The target is a DUF3127 domain-containing protein from Oscillospiraceae, possibly a single domain of it. Its site is a stretch of strands and adjoining loops, where hydrophobic side chains lie beside positively charged ones. The binder is a 118-residue nanobody (VHH). All structures and outcomes here are computed predictions, and nothing is measured in an assay.

Target sequence: MKVIGFRKSSFKGDDGQTVSGVNLFLTEKCEKGEGQSCDRVYITDQRLTACGYTPKIGDEVKLEYNRYGKCSGVRLAKF

Starting nanobody: QVQLQESGGGLVQPGGSLRLSCAASGSTSDIYLMGWYRQVPGKERELVATIFDDGQPNFADSARGRFTISRGNAKNTVYLQMNNLKPEDTAVYYCWSLWYYSYFLMTWGQGTQVTVSS

Co-folded model of the target and the binder:
Amino acid sequence: MKVIGFRKSSFKGDDGQTVSGVNLFLTEKCEKGEGQSCDRVYITDQRLTACGYTPKIGDEVKLEYNRYGKCSGVRLAKF
Amino acid sequence: QVQLQESGGGLVQPGGSLRLSCAASGSTSDIYLMGWYRQVPGKERELVATIFDDGQPNFADSARGRFTISRGNAKNTVYLQMNNLKPEDTAVYYCWSLWYYSYFLMTWGQGTQVTVSS
């Protein structure tokens, strides 16, 4: 998936503490971009730091999910 | 439901500047994100810059420091200001928008040619 945009986003978690992170906007490869849908995926700053990913538009990435269906990691795709 | 029209391309010398415009029409109130990509014939498309509905931009490495992107919300227009242009910036520049109906959808314009040559 290709990163086409990202924006910081913060909210209060269930315990009342602030959760900070990034909304990633992702699409399939741009060479067929006509009519393609976009996914919005939230990942916390803690998770980004843990996986060593810094958001940049144009990156090809793979998403990892935990057992609760939440995005737990983002990695640059090989090739 | 959203139509995009690019303008402002042309021929410039290295070190010159151009301002591209993209006018959106139709159901424009649902646009979240607009941006530009460029393509040289025979090469893959390259994302250049994006801008959110609140004016927050993102830039590709090739554009950072030389290009700025802005949004005229009253006219649903996005501008790409390109400074210190180089021959490698020669491409067709396409505007695109991301808007929401039941899911996120992308729409593209027809493109505008930018040529940087002495």
């Amino acid at each position: 998936m290709k990163v086409i945009g990202f924006r910081k986003s913060s909210f209060k978690g269930d315990d009342g503490q602030t959760v900070s992170g990034v909304n990633l906007f992702l699409t399939e490869k741009c060479e067929k971009g006509e009519g393609q849908s976009c996914d919005r995926v939230y990942i916390t700053d803690q998770r980004l730091t843990a996986c060593g990913y810094t958001p940049k538009i144009g990156d090809e990435v793979k998403l990892e999910y935990n057992r609760y269906g939440k995005c737990s990691g983002v990695r640059l795709a090989k090739f | 439901q959203v139509q995009l029209q690019e303008s402002g391309g042309g021929l410039v010398q290295p070190g010159g500047s151009l301002r591209l415009s993209c006018a959106a029409s139709g159901s424009t109130s649902d646009i979240y994100l607009m941006g530009w990509y460029r393509q040289v014939p025979g090469k893959e498309r390259e994302l250049v810059a994006t801008i959110f509905d609140d004016g927050q931009p993102n830039f590709a490495d090739s554009a950072r420091g030389r290009f700025t992107i802005s949004r005229g919300n009253a006219k649903n227009t996005v501008y790409l200001q390109m400074n210190n242009l180089k021959p490698e910036d020669t491409a067709v520049y396409y505007c695109w928008s991301l808007w929401y109906y039941s899911y996120f959808l992308m729409t593209w314009g027809q493109g505008t040619q930018v040529t940087v040559s002495s």

Numbering is sequential along each chain and follows no antibody scheme. At the start, the nanobody's CDR2 lies against target G5, F6, R7, F25 and I57, its CDR1 touches target I4, and its CDR3 reaches target I4, F25, C38 and R40. Each mutant is made from, and compared with, the best design so far, called the template.

## Mutant 1: L98→P, L105→A

Both edits are in CDR3, where L98 rests on target C38 and L105 has no lasting contact. Predicted binding under this pair is impaired, and the template stays. P98 still meets C38 and A105 grazes target E34 and Q36, but framework contacts from L47 to target K2 and from A60 to target I57 are lost. Proline may constrain the loop and shift the binder.

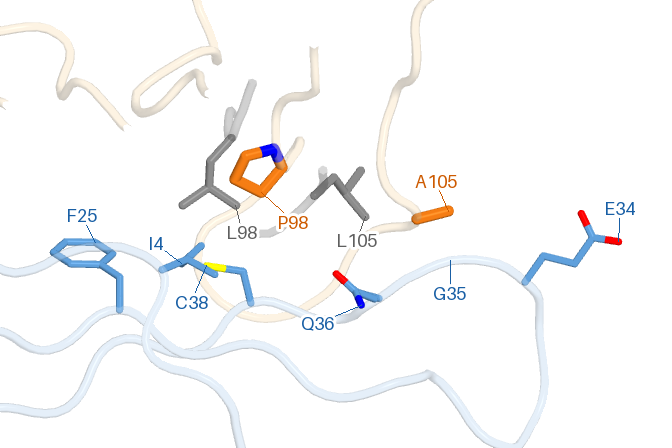
L98→P and L105→A near target E34, Q36 and C38, with old side chains gray, new ones orange and target residues blue. Dashes in these pictures mark polar contacts in a single prediction; the text counts only contacts that most of the models share.

## Mutant 2: L98→M, F104→Y

In CDR3, L98 touches target C38, while F104 lies against target F25, C38 and R40. In silico, this mutant's affinity is on par with the template's, and it is not adopted. M98 reaches further, adding target I4 and F25, whereas Y104 keeps C38 and R40 but leaves F25. These conservative changes may offset each other.

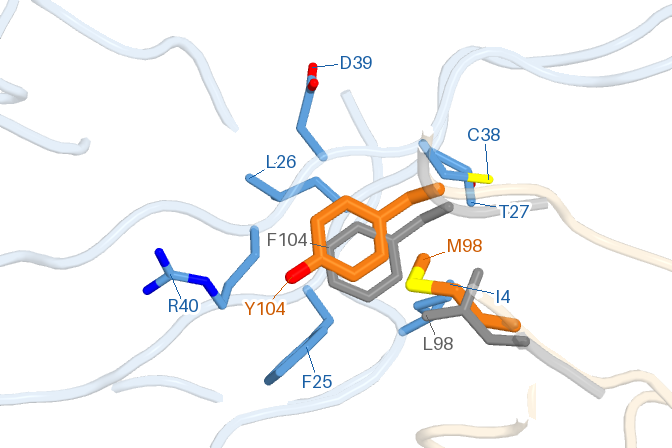
L98→M and F104→Y with target I4, F25, C38 and R40.

## Mutant 3: L98→Q, F104→V

A polar amide replaces the leucine on target C38, and a small branched side chain replaces the ring on target F25, C38 and R40. Relative to the template, the pair is predicted to make a far poorer binder, and is dropped. No reliable bound arrangement emerges, so new contacts cannot be read. Loss of hydrophobic surface in CDR3 is a plausible cause.

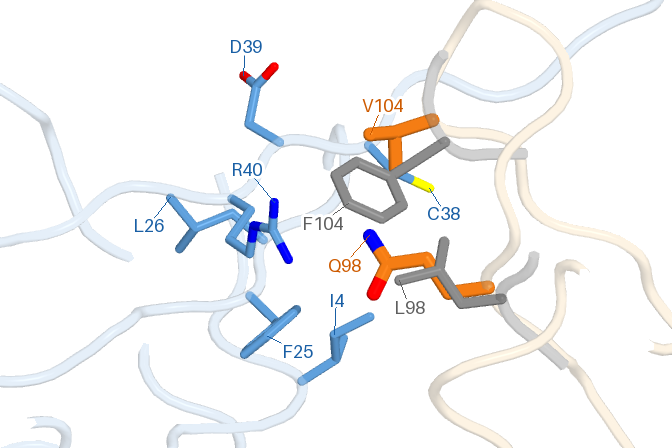
L98→Q and F104→V with target F25, C38 and R40.

## Mutant 4: L33→H, F52→E

L33 in CDR1 touches target I4, and F52 in CDR2 spreads over target G5, F6, R7 and F25. In the modelled complex, this is a strongly affinity-reducing change, and the template stays. The binder's placement becomes uncertain. Histidine and glutamate probably cost too much to bury where nonpolar side chains sat.

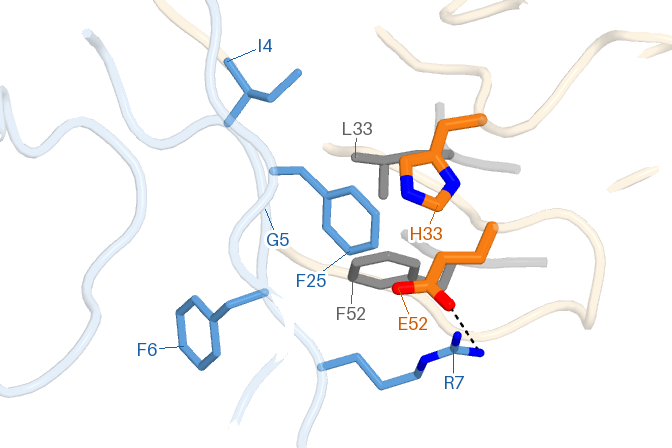
F52→E and L33→H with target I4, F6, R7 and F25.

## Mutant 5: F52→S, L105→M

Serine replaces the CDR2 ring that covers target G5 to R7 and F25, and methionine replaces a CDR3 leucine with no stable contact. The predicted effect is much weaker engagement than the template's, so neither edit is kept. The complex has no dependable geometry. Serine is likely too small and polar to fill the ring's place.

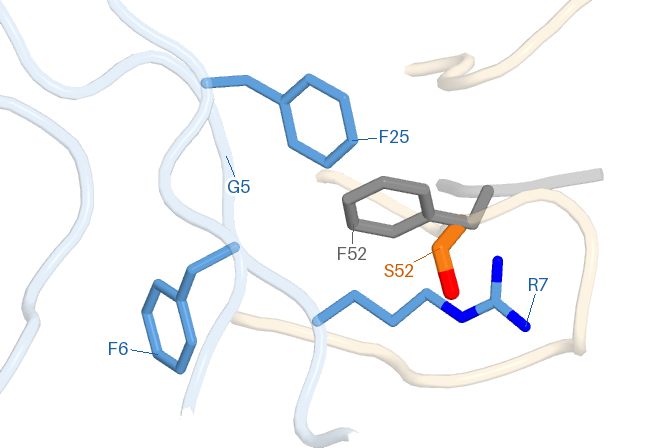
F52→S with target G5, F6, R7 and F25.

## Mutant 6: L33→Y, T50→D, F52→L

Binder L33 sits on target I4. In CDR2, T50 brushes target I4, G5 and I57, and F52 covers the adjoining patch. Computed binding under these edits is severely impaired, and they are discarded. With no trustworthy placement the cause is open: a bulkier residue 33, a charge near hydrophobic target residues and the missing ring could each contribute.

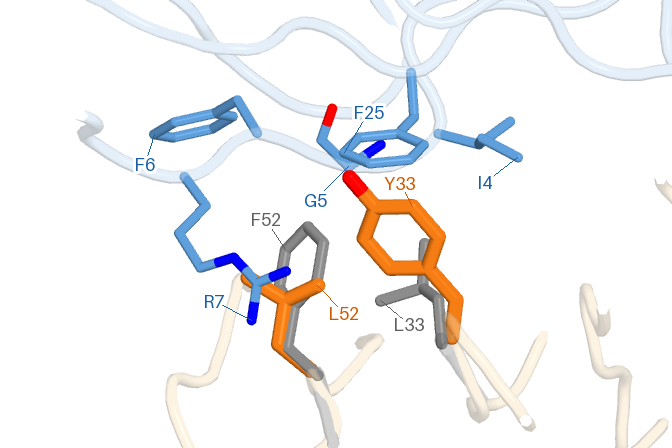
F52→L and L33→Y, laid onto the earlier design's pose, with target I4, F6, R7 and F25.

## Mutant 7: F52→Y, N58→V

In CDR2, F52 lies over target G5 to R7 and F25, while N58 hydrogen-bonds to the backbone of target F6 and leans on F6 and I57. In silico, affinity falls far below that of the template, which stays. The binder finds no clear position. Valine cannot make asparagine's side-chain hydrogen bond, and tyrosine's hydroxyl may not fit, so keeping a ring at 52 is insufficient in this pairing.

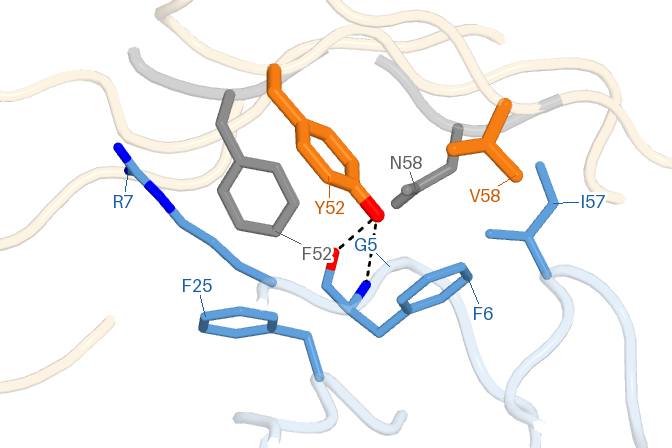
F52→Y and N58→V with target F6, R7, F25 and I57.

## Mutant 8: L33→M, L98→V

Both edits stay hydrophobic, replacing the CDR1 leucine on target I4 and the CDR3 leucine on target C38. Relative to the template, they make a better predicted binder, which becomes the new template. M33 spans target I4 and F25, and V98 keeps C38. Backbone-to-backbone hydrogen bonds appear from binder F104 to target C38 and from binder M106 to target G35 and Q36. Methionine's reach and valine's smaller bulk may together let CDR3 settle along the target loop.

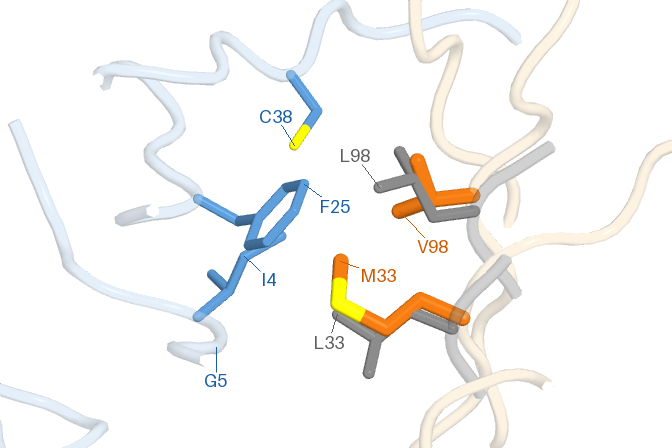
L33→M and L98→V with target I4, G5, F25 and C38.

## Mutant 9: Q56→T, P57→T, F104→Y

In CDR2, Q56 touches target R7 and P57 has no regular partner. In CDR3, F104 now rests on target C38 and bonds to its backbone. In the modelled complex, the set is affinity-enhancing, and all three edits enter the template. T56 keeps R7, T57 stays off the target, and Y104 adds target F25 and R40, though framework contacts with target C30 and K32 go. The broader ring packing may help, but F104→Y was also in the neutral mutant 2 and cannot take sole credit.

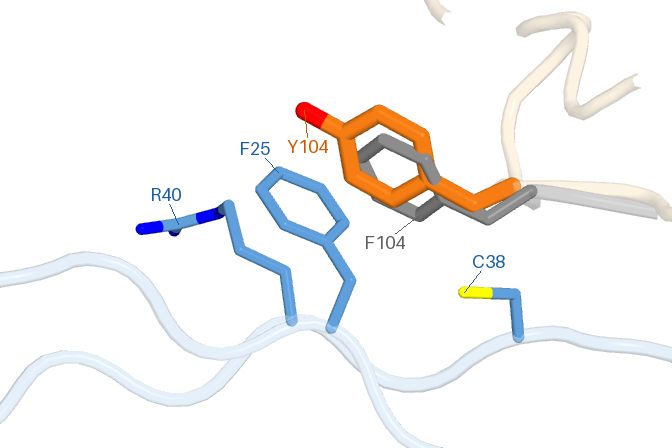
F104→Y with target F25, C38 and R40.

## Mutant 10: T28→I, L105→P

T28 in CDR1 makes no persistent contact, and L105 in CDR3 skims target G35, Q36 and S37. Predicted engagement is comparable to the template's, so the template stays. I28 remains off the target and P105 at its margin. Binder Y103 gains target S37 and binder Y104 hydrogen-bonds to target R40, but the salt bridge from binder E44 to target K29 is lost, perhaps cancelling those gains.

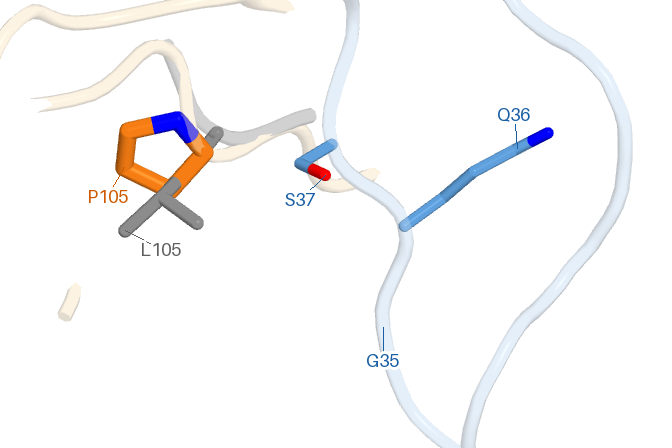
L105→P with target G35, Q36 and S37.

## Mutant 11: T28→I, S102→G

Neither T28 in CDR1 nor S102 in CDR3 holds on to the target. Predicted binding under these edits is preserved, and they are not carried forward. The new residues make no lasting contact either, which probably explains the tolerance. Elsewhere, binder W108 picks up target E31 and K32, while binder E44 loses target K29.

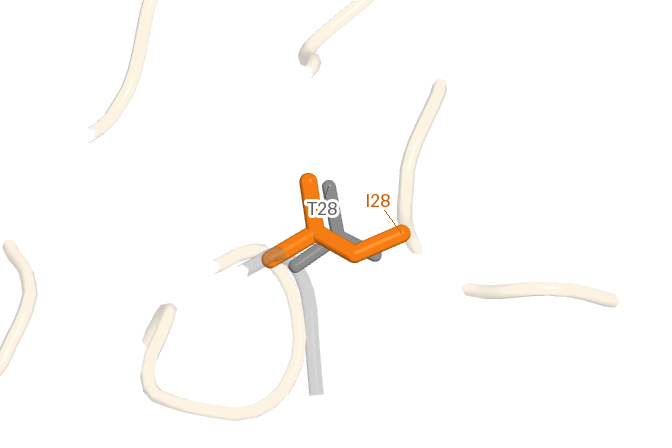
T28→I, with no target residue close enough to be drawn.

## Mutant 12: D53→G, N58→G

These edits strip two CDR2 side chains. D53 forms a salt bridge with target R7, and N58 bonds to the target F6 backbone while touching F6 and I57. In silico, affinity declines sharply against the template, which is retained. G53 has no stable contact, G58 only grazes I57, and binder D54 stops packing against R7. Lost polar anchors and a floppier loop are likely reasons.

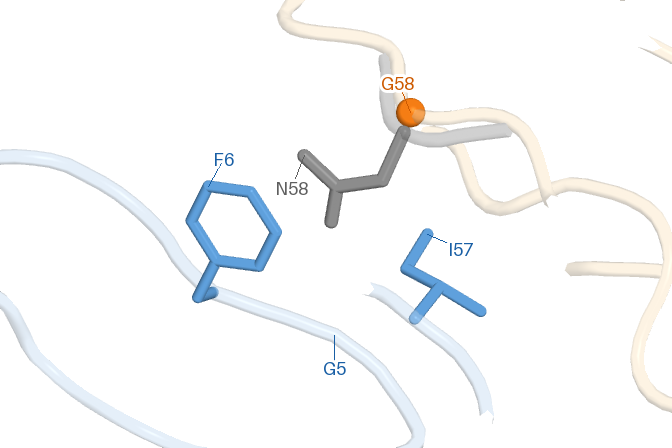
N58→G with target G5, F6 and I57.

## Mutant 13: T50→L, F52→E

In the template's CDR2, T50 hydrogen-bonds to the backbone of target I4, and F52 covers target G5 to R7 and F25. The pair is predicted to make a much poorer binder than the template, and is rejected. No convincing complex results. Leucine lacks threonine's hydroxyl, and glutamate probably cannot replace the ring's packing, even with the positive R7 nearby.

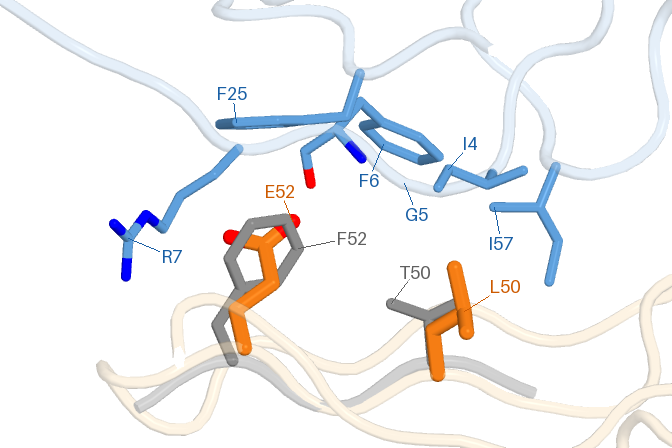
F52→E and T50→L, laid onto the earlier design's pose, with target I4, R7, F25 and I57.

## Mutant 14: Y32→V, L105→P

Y32 in CDR1 hydrogen-bonds to target R7 and leans on target F25, while L105 in CDR3 brushes target G35 to S37. In the modelled complex, this is an affinity-enhancing change, and it becomes the template. V32 keeps F25 without the bond to R7, and P105 lightly touches Q36 and S37. Binder Y103 gains target S37 and binder Y104 bonds to target R40, though packing from binder D54 to R7 and binder A60 to target I57 is lost.

The same CDR3 gains appear in mutant 10, which suggests that proline shapes the loop. That mutant is neutral, however, so the benefit may depend on V32 in a way the contacts do not explain.

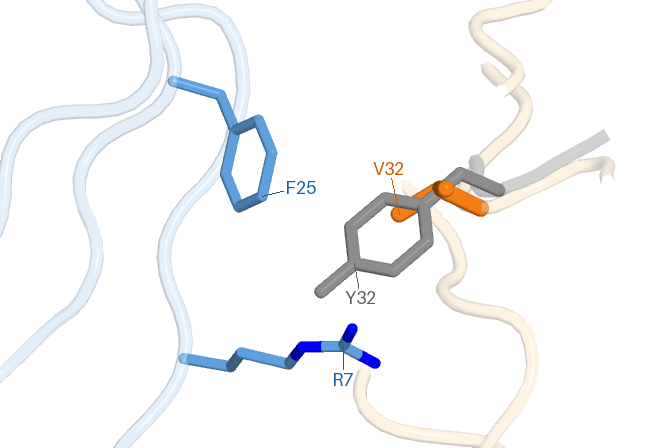
Y32→V with target R7 and F25.

## Mutant 15: F52→Q, T56→Y, F59→I

All three edits are in CDR2, where F52 covers target G5 to R7 and F25, T56 touches R7, and F59 just reaches target I57. Predicted engagement is greatly reduced relative to the template, which stays. The binder cannot be placed with confidence. A polar residue at 52 is a likely cause, though tyrosine might also crowd R7.

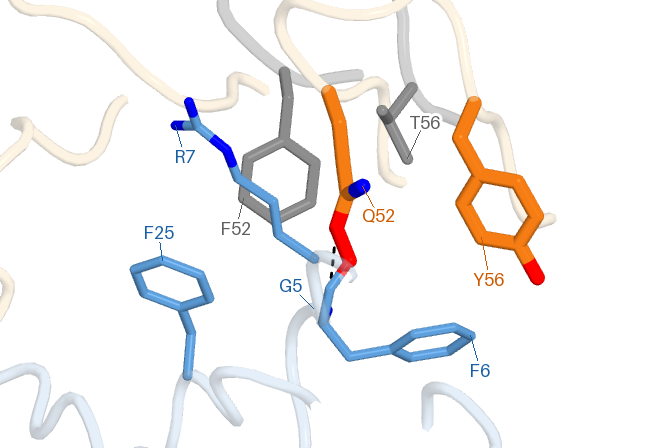
F52→Q and T56→Y with target G5, F6, R7 and F25.

## Mutant 16: F52→I, D53→E

These CDR2 edits keep the hydrophobic character of F52, on target G5 to R7 and F25, and the charge of D53, paired with R7. Computed binding under them is heavily impaired, and both are dropped. I52 loses G5, and E53 only grazes R7, without the salt bridge. Binder V32 and Y104 leave target F25 as binder Y100 moves onto it. Shape and length seem to matter here as well as chemical class.

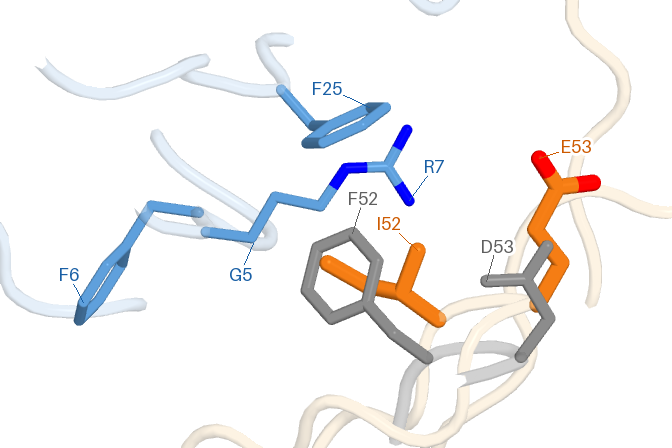
F52→I and D53→E with target G5, F6, R7 and F25.

## Mutant 17: M33→N, M106→D

M33 in CDR1 spans target I4 and F25. M106 in CDR3 touches target I4 and S37 and pairs backbones with target Q36. In silico, affinity drops far below the template's, and the mutant is set aside. Its bound position is unresolved. Both methionines cover I4, so short polar replacements probably leave that hydrophobic side chain poorly matched.

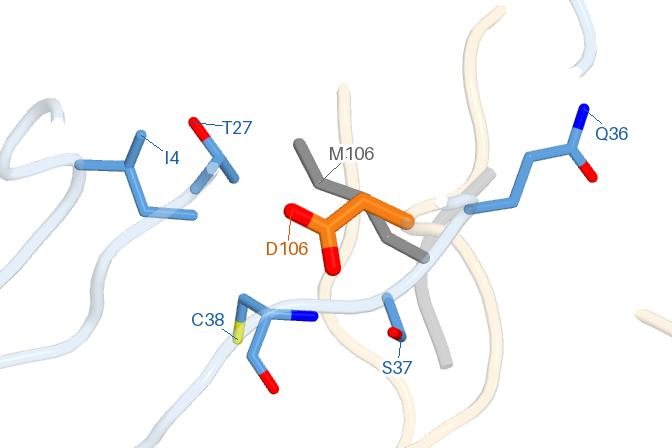
M106→D, laid onto the earlier design's pose, with target I4, Q36 and S37.

## Mutant 18: M33→L, Y104→A

Binder M33, on target I4 and F25, reverts to leucine. Alanine replaces Y104, which lies against target F25, C38 and R40 and hydrogen-bonds to the C38 backbone and to R40. Relative to the template, this makes a poorer predicted binder, and it is not kept. L33 touches only F25, while A104 loses the tyrosine's contacts and merely skims target Q36 and S37. Even the backbone bond goes, suggesting that the ring helps hold CDR3 in place, though the reversion may contribute.

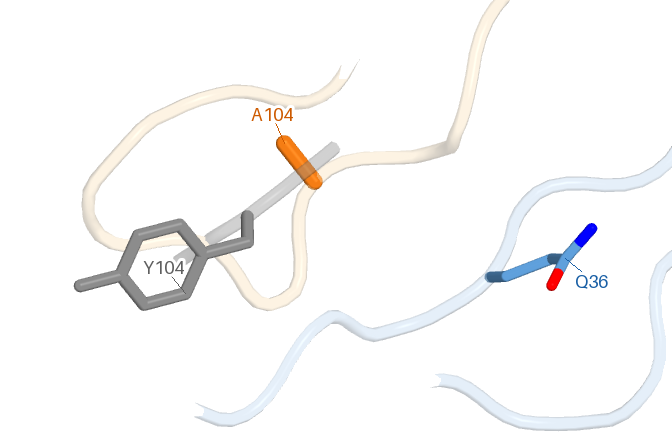
Y104→A, with the old binder laid onto the new pose, near target Q36.

## Mutant 19: T50→N, F52→V, Y103→F

In CDR2, T50 bonds to the target I4 backbone and F52 covers target G5 to R7 and F25. In CDR3, Y103 rests on target S37. The set is computed to be strongly affinity-reducing, and the template stays. No well-defined complex is obtained. Valine probably covers too little of the ring's patch, although the other edits may share the blame.

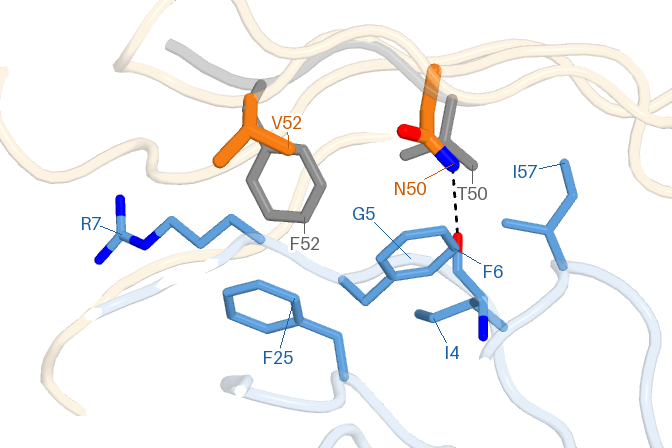
F52→V and T50→N with target I4, F6, R7, F25 and I57.

## The resulting design and what the target wants

The best design is mutant 14, which carries Y32→V, L33→M, Q56→T, P57→T, L98→V, F104→Y and L105→P. It is predicted to bind far better than the start, with a confidently modelled interface.

Final sequence: QVQLQESGGGLVQPGGSLRLSCAASGSTSDIVMMGWYRQVPGKERELVATIFDDGTTNFADSARGRFTISRGNAKNTVYLQMNNLKPEDTAVYYCWSVWYYSYYPMTWGQGTQVTVSS

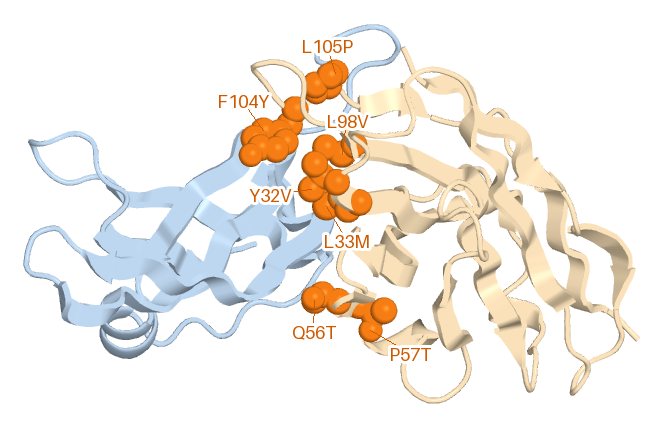
The whole final complex, with the target pale blue, the binder pale orange and side chains that differ from the start as orange spheres.

In CDR2, the predictions favor phenylalanine at 52, over target G5, F6, R7 and F25. Every mutant replacing it fares far worse, although each also carries other edits. Around it they favor short polar side chains: D53 and D54 for salt bridges to target R7, and T50 and N58 for hydrogen bonds to the backbone of target I4 and F6. In the framework, L47 meets target K2, I4 and G58, and D61 pairs with target K56, though neither is tested by an edit.

Over target I4, F25 and C38, the predictions favor hydrophobic binder residues such as M33, V98 and M106. They also favor an aromatic ring at 104, where tyrosine can bond to target R40, and a CDR3 backbone paired with target Q36 and C38. Binder positions 28, 102 and 105 appear tolerant. The changes to avoid are polar or charged residues at 33, 52, 98 and 106, small side chains at 104, and the loss or reshaping of D53 and N58.